Designing a nanobody against a colicin D immunity protein domain

The target is a colicin D immunity protein domain-containing protein from a Deltaproteobacteria bacterium.

Target sequence: MTKRQKECLREYITLLRDFVAGKIDSAAFETSYLKKFKTEETELPEFAFLALDRLFADVDAYCGDINLRPSTLDGIGDEELRTSAKRALSQLAQIA

Starting nanobody, numbered sequentially along the chain: QVQLQESGGGLVQAGGSLRLSCAASGTGSVISIMGWYRQAPGKERELVASIRRDLTAGYADSVKGRFTISRDNAKNTVYLQMNSLKPEDTAVYYCAVEAAPGYRLSSREDYWGQGTQVTVSS

Modelled complex:
Amino acid sequence: MTKRQKECLREYITLLRDFVAGKIDSAAFETSYLKKFKTEETELPEFAFLALDRLFADVDAYCGDINLRPSTLDGIGDEELRTSAKRALSQLAQIA
Amino acid sequence: QVQLQESGGGLVQAGGSLRLSCAASGTGSVISIMGWYRQAPGKERELVASIRRDLTAGYADSVKGRFTISRDNAKNTVYLQMNSLKPEDTAVYYCAVEAAPGYRLSSREDYWGQGTQVTVSS
Repeated sequence: MTKRQKECLREYITLLRDFVAGKIDSAAFETSYLKKFKTEETELPEFAFLALDRLFADVDAYCGDINLRPSTLDGIGDEELRTSAKRALSQLAQIA
Repeated sequence: QVQLQESGGGLVQAGGSLRLSCAASGTGSVISIMGWYRQAPGKERELVASIRRDLTAGYADSVKGRFTISRDNAKNTVYLQMNSLKPEDTAVYYCAVEAAPGYRLSSREDYWGQGTQVTVSS
């Protein structure tokens, strides 16, 4: 991985750790994750892309305020979102 | 630059079945979510079914128990098996996918097929 890619992944790992540890709540995590995700122009290795893209689907389902919900018909709650974040953190930490 | 090729629409009698297929192709893209939407004349486009890469599927209440979505990740192809069709299922059915060319998360966008007509006669 490039230096830029490693820095990018550390930023996601920090955000995920803060959420998993309870330093920030689900609403704050959702806002920060979506902002970082939607502005992320770093070309990521496939493993990192897949982990973060999978997490995005759950963050999007948590918000539930999008008029169209293409991936789910029901939203997910705080515990489901925290479990998804733990999974993403584990996937990213294996390589970082 | 994702391209979608839909097939399987047509005319069928009420109670009949159809199977829709949609193959996604494109350079440097991971296909995240694949799904089917439909639009009947004079109505808004609505989500029918969607499926993630891990095969987790979701359905609109109006089709639960009658329609089954599936996908083949190796072929980037999504299928919609439609059973027990009703006249109210008559619509143009659109394949849609979410993909991000170049492995950039900010490039994640919706891509749409041309649509295929499904007509269910009473």

Every structure and outcome here is a computed view of the interface, and none is a laboratory measurement.

Is the R108T variant, altered in the nanobody's CDR3, predicted to bind less or more avidly than the starting design?

Result: Far less avidly. R108 forms a salt bridge with the target's D53 and rests against its F37 and F56. With threonine, the complex cannot be modelled with confidence. A short, neutral side chain probably supplies neither the reach nor the charge this spot needs. The starting design remains the current lead.

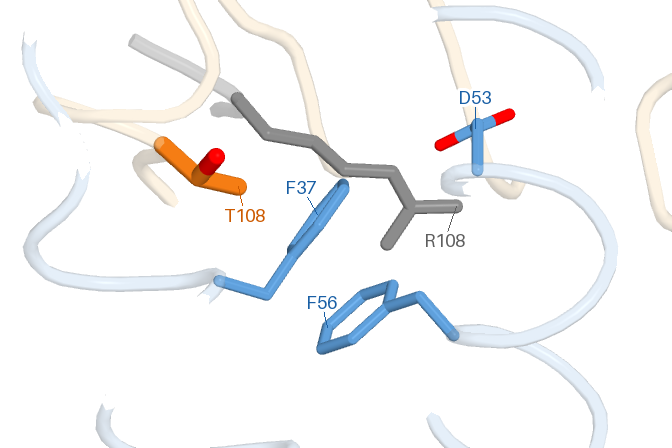
R108T beside the target's F37, D53 and F56, with the old side chain in gray, the new one in orange and target residues in blue. Throughout, dashed lines are the polar contacts of just the one model drawn; a bond that most other predictions lack is treated as absent in the text.

Is Y59F, in CDR2, bad news for predicted binding?

Result: Yes, it suffers. Y59 only grazes the target's L73, and phenylalanine, which lacks the hydroxyl, keeps no consistent contact. So faint a touch does little to explain the decline.

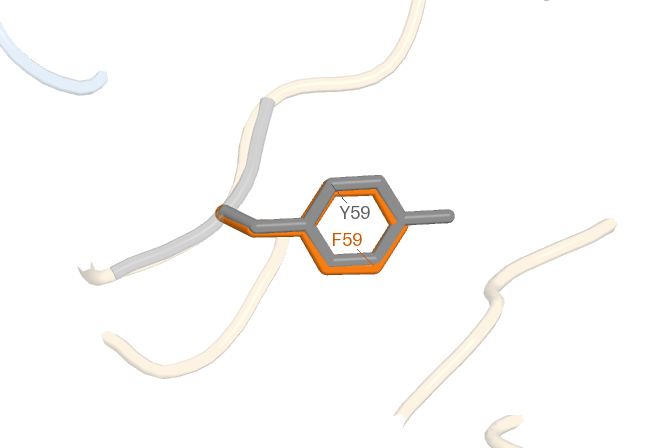
Y59F, with the old binder laid onto the new pose and no target residue near enough to draw.

How is modelled binding affected by L105I in CDR3?

Result: Very negatively. L105 nestles among the target's F37, L44, F49 and L52, a hydrophobic patch, and also meets E40. The isoleucine variant has no reliable placement. Isoleucine is just as greasy but branches closer to the backbone, which suggests that shape matters here.

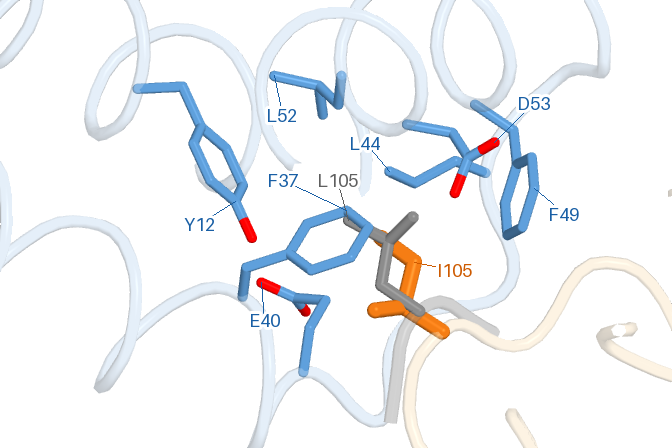
L105I among the target's Y12, F37, E40, L44, F49, L52 and D53.

Does L105F represent a predicted improvement in binding?

Result: No, a regression. Of the target residues that leucine touches, phenylalanine retains only F37. The larger, flat ring apparently fails to settle into the patch.

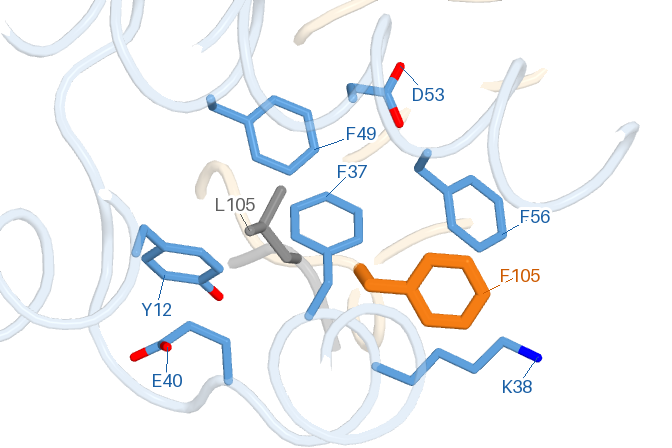
L105F with the target's Y12, F37, K38, E40, F49, D53 and F56.

Should we expect the L105E variant to bind less or more avidly than the current lead?

Result: Far less avidly. Leucine's hydrophobic contacts give way to an uncertain binding arrangement. Glutamate would bring a negative charge into a greasy patch bordered by the target's acidic E40 and D53, a likely mismatch on both grounds.

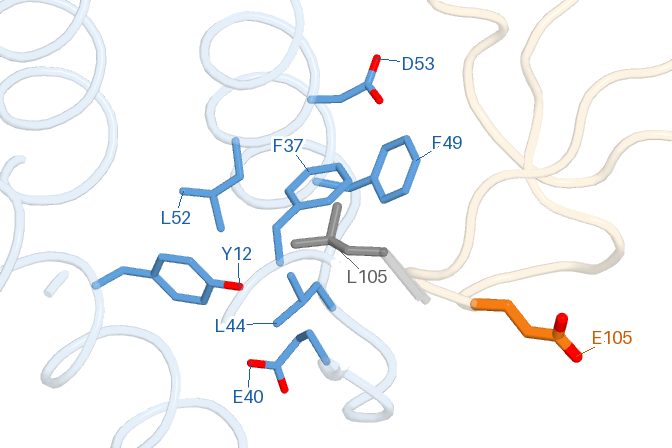
L105E laid onto the earlier design's pose, near the target's Y12, F37, E40, L44, F49, L52 and D53.

Does R104Y, one position earlier in CDR3, spell bad news for computed binding?

Result: Yes, it suffers badly. R104 lies along an acidic target loop, touching E41 and E43, hydrogen bonding to the backbone of E41 and forming a salt bridge with E43. The tyrosine variant finds no convincing position on the target. A flexible, positive side chain plausibly suits this loop better than a neutral ring.

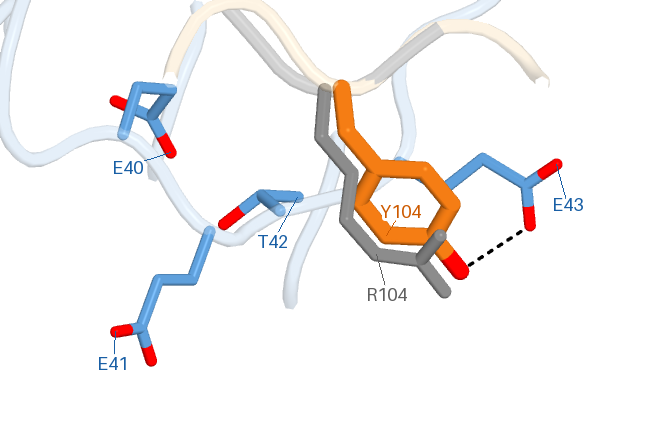
R104Y beside the target's E40, E41, T42 and E43.

How does S32N, in CDR1, affect predicted binding?

Result: Very negatively. S32 hydrogen bonds to the target's D53, the same aspartate that the nanobody's R108 engages. Asparagine can also donate hydrogen bonds, yet the modelled complex becomes unreliable. Its extra bulk may not fit where serine's small hydroxyl does.

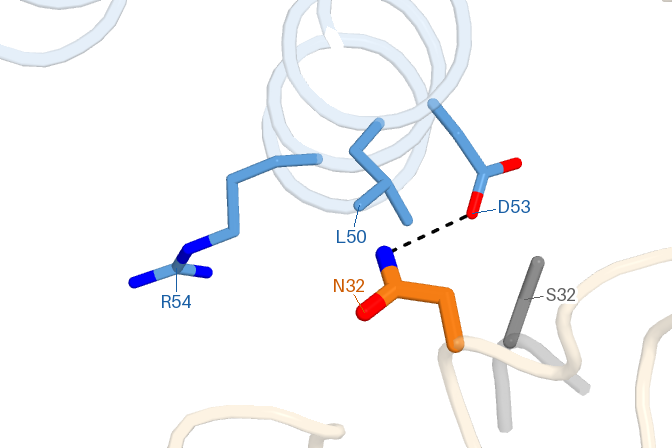
S32N next to the target's L50, D53 and R54.

Is the L105P variant an improvement in modelled binding?

Result: Yes, a large improvement. Proline keeps leucine's contacts with the target's F37, E40, L44 and F49 but no longer reaches L52. Nearby, the nanobody's S106 stops packing against target E40, and its R108 leaves target F37. Added contact therefore cannot explain the gain. Proline's ring restricts the backbone, so it may hold CDR3 in a suitable shape while offering the patch a compact, nonpolar surface. L105P is carried forward in the current lead.

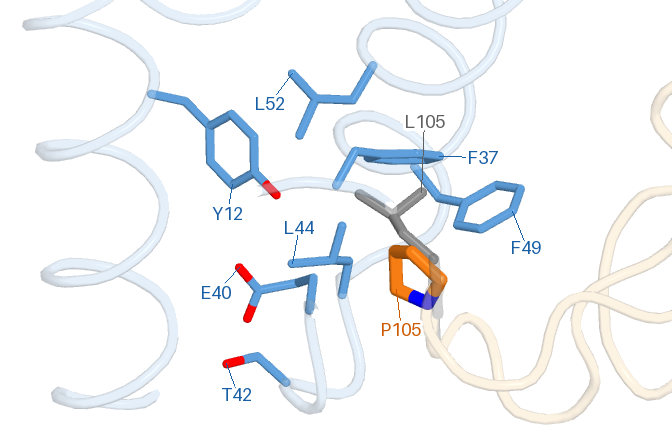
L105P among the target's Y12, F37, E40, T42, L44, F49 and L52.

With P101R added in CDR3, is the nanobody predicted to bind less or more avidly than the current lead?

Result: More avidly. P101 has no lasting contact with the target, and arginine only brushes E43. Elsewhere, the nanobody's Y103 gains a backbone hydrogen bond with target E43, while its V30 loses contact with target L50. The benefit may come from positive charge near the acidic loop, or from a small backbone adjustment once this proline is gone. The current lead now carries P101R/L105P.

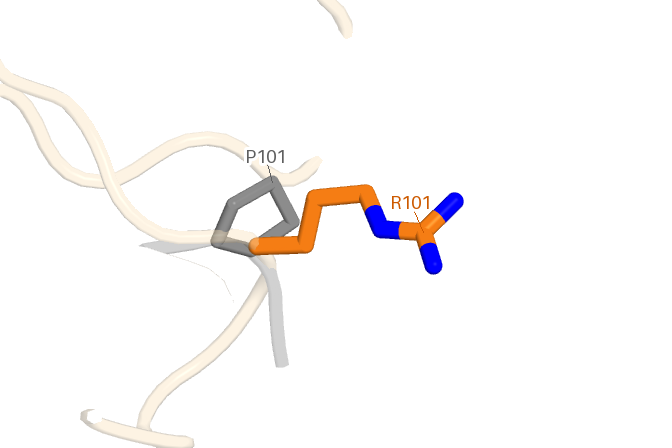
P101R, with no target residue close enough to be shown.

Is E98F, also in CDR3, bad news for expected binding?

Result: Yes, it suffers. E98 sits at the fringe of the target's F56. One might imagine two phenylalanines stacking, but the new ring makes no stable contact with the target. The loss of such a marginal contact leaves the cause unclear.

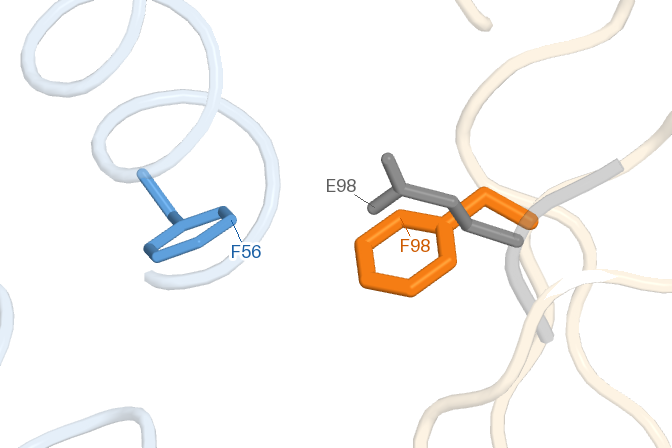
E98F near the target's F56.

How is computed binding affected by P105F?

Result: Very negatively. Phenylalanine keeps proline's contacts with the target's F37, E40, L44 and F49 and even adds L52 and D53, while the nanobody's Y103 loses its backbone hydrogen bond with target E43. Touching more residues does not ensure a better design. Phenylalanine has now fared worse than both leucine and proline here, perhaps because its bulk disturbs how the loop sits.

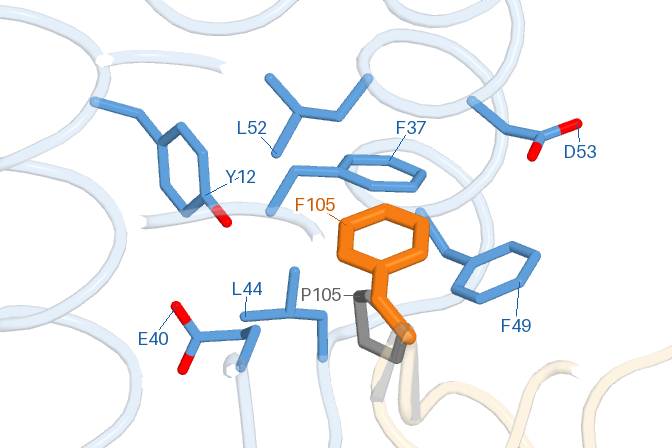
P105F surrounded by the target's Y12, F37, E40, L44, F49, L52 and D53.

Does S106D, next along CDR3, represent an improvement in predicted binding?

Result: No, a large regression. In the current lead, S106 lies against the target's T39, E40 and E41 and hydrogen bonds to the backbone of E40, including through its own backbone. With aspartate, the nanobody docks differently and this position has no dependable contact. Repulsion from the target's glutamates is a reasonable inference.

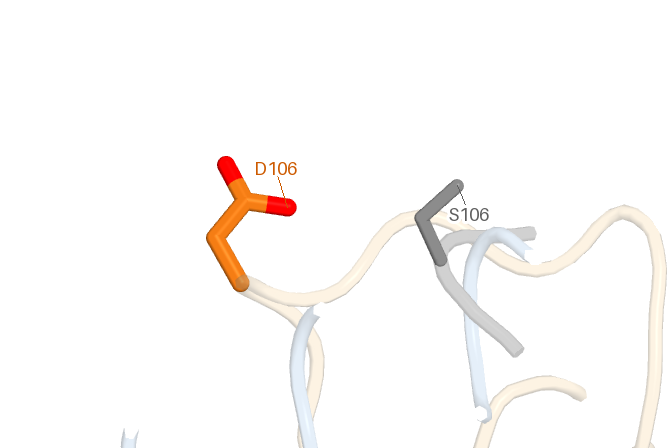
S106D, with the old binder laid onto the new pose and no target residue within drawing range.

Is the Y59S variant in CDR2 expected to bind less or more avidly than the current lead?

Result: About equally avidly. In this lead, Y59 skims the target's T72, L73 and D74, and serine still lightly touches T72 and L73. The aromatic ring seems dispensable at this edge of the interface. The mutation is not carried forward.

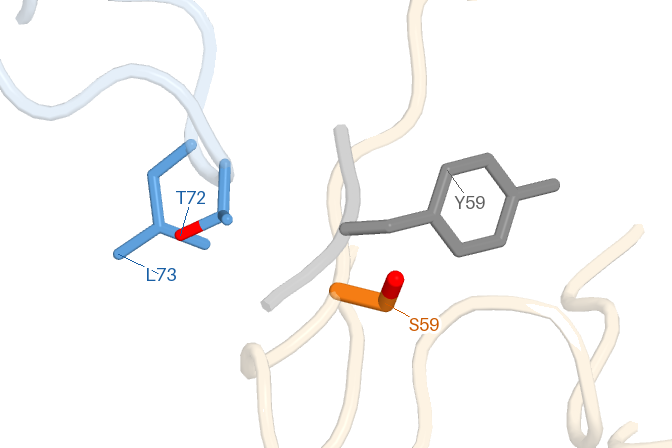
Y59S beside the target's T72 and L73.

Is Y103F, in CDR3, bad news for modelled binding?

Result: No, it is neutral news. Removing the hydroxyl costs a hydrogen bond to the target's E46, and packing against L44 also goes. The backbone hydrogen bonds with E43 and L44 survive, as does packing against E46 and F49. The ring and backbone probably do most of the work. The current lead keeps its tyrosine.

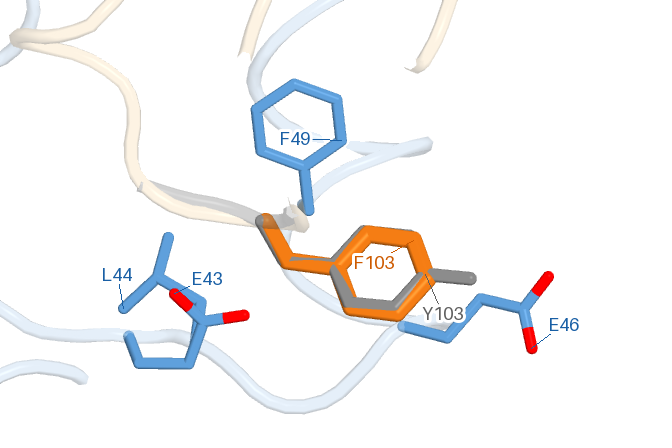
Y103F with the target's E43, L44, E46 and F49.

How does Y59D affect expected binding?

Result: It hardly does. Aspartate loses tyrosine's light contacts with the target's T72 and D74 and just grazes L73. Negative charge appears tolerable here, presumably because the side chain is so little engaged. The current lead is unchanged.

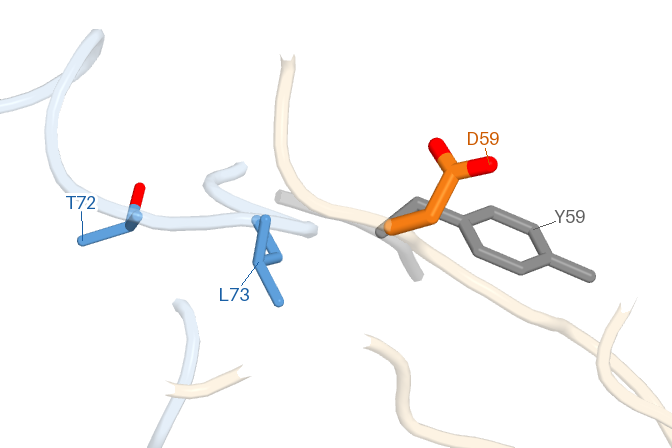
Y59D near the target's T72 and L73.

Does the Y59L variant represent a predicted improvement?

Result: No, it is neither better nor worse. Leucine likewise keeps only a faint touch on the target's L73, and the mutation is not kept. Polar, acidic and aliphatic replacements all leave this lead about where it is. The decline with Y59F arose in the starting design and remains unexplained.

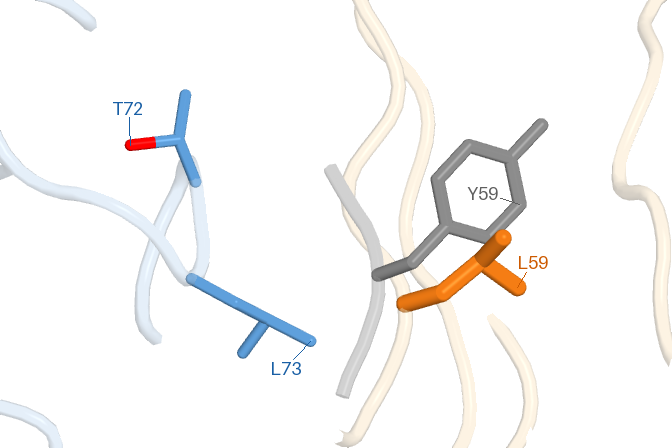
Y59L alongside the target's T72 and L73.

The best design overall carries P101R/L105P. It is predicted to bind far better than the starting nanobody, and its interface is modelled with confidence.

Final sequence: QVQLQESGGGLVQAGGSLRLSCAASGTGSVISIMGWYRQAPGKERELVASIRRDLTAGYADSVKGRFTISRDNAKNTVYLQMNSLKPEDTAVYYCAVEAARGYRPSSREDYWGQGTQVTVSS

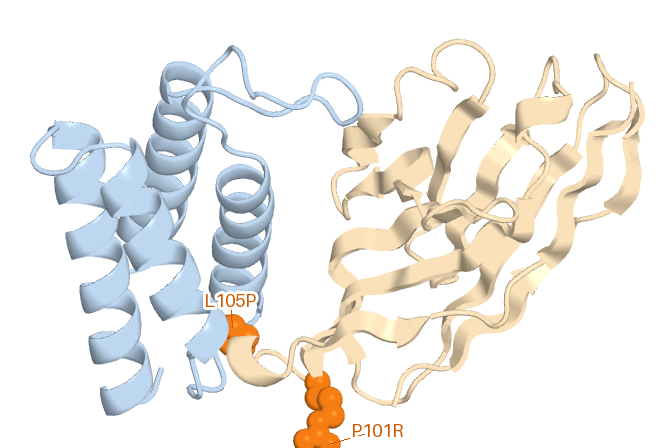
The whole final complex, with the target in pale blue, the nanobody in pale orange and the side chains that differ from the start as orange spheres.

What does this target want from a binder? The predictions favor a CDR3 that covers the hydrophobic patch of target F37, L44 and F49 while hydrogen bonding along the neighboring acidic loop. At nanobody position 105, compact proline does best and leucine comes next, whereas isoleucine, phenylalanine and glutamate are best avoided. Position 103 accepts tyrosine or phenylalanine, with the ring against target F49 and the backbone paired with target L44.

Along the acidic loop, the predictions favor arginine over proline at nanobody position 101, arginine over tyrosine at 104, and serine over aspartate at 106. The preference at 104 comes from the starting design; in the final one, R104 only packs against target E41. For the target's D53, they favor a small hydrogen-bonding partner in the nanobody's S32 and a long, positive one in R108, which also rests on target F56.

The final model also has salt bridges from the nanobody's R52, D54 and K64 to the target's D58, R54 and D74, respectively, though no variant tests them. At the margins, nanobody position 59 tolerates several side chains without gain, and phenylalanine is disfavored at 98. Overall, the predictions favor a well-fitting loop and charges that complement the target over added bulk.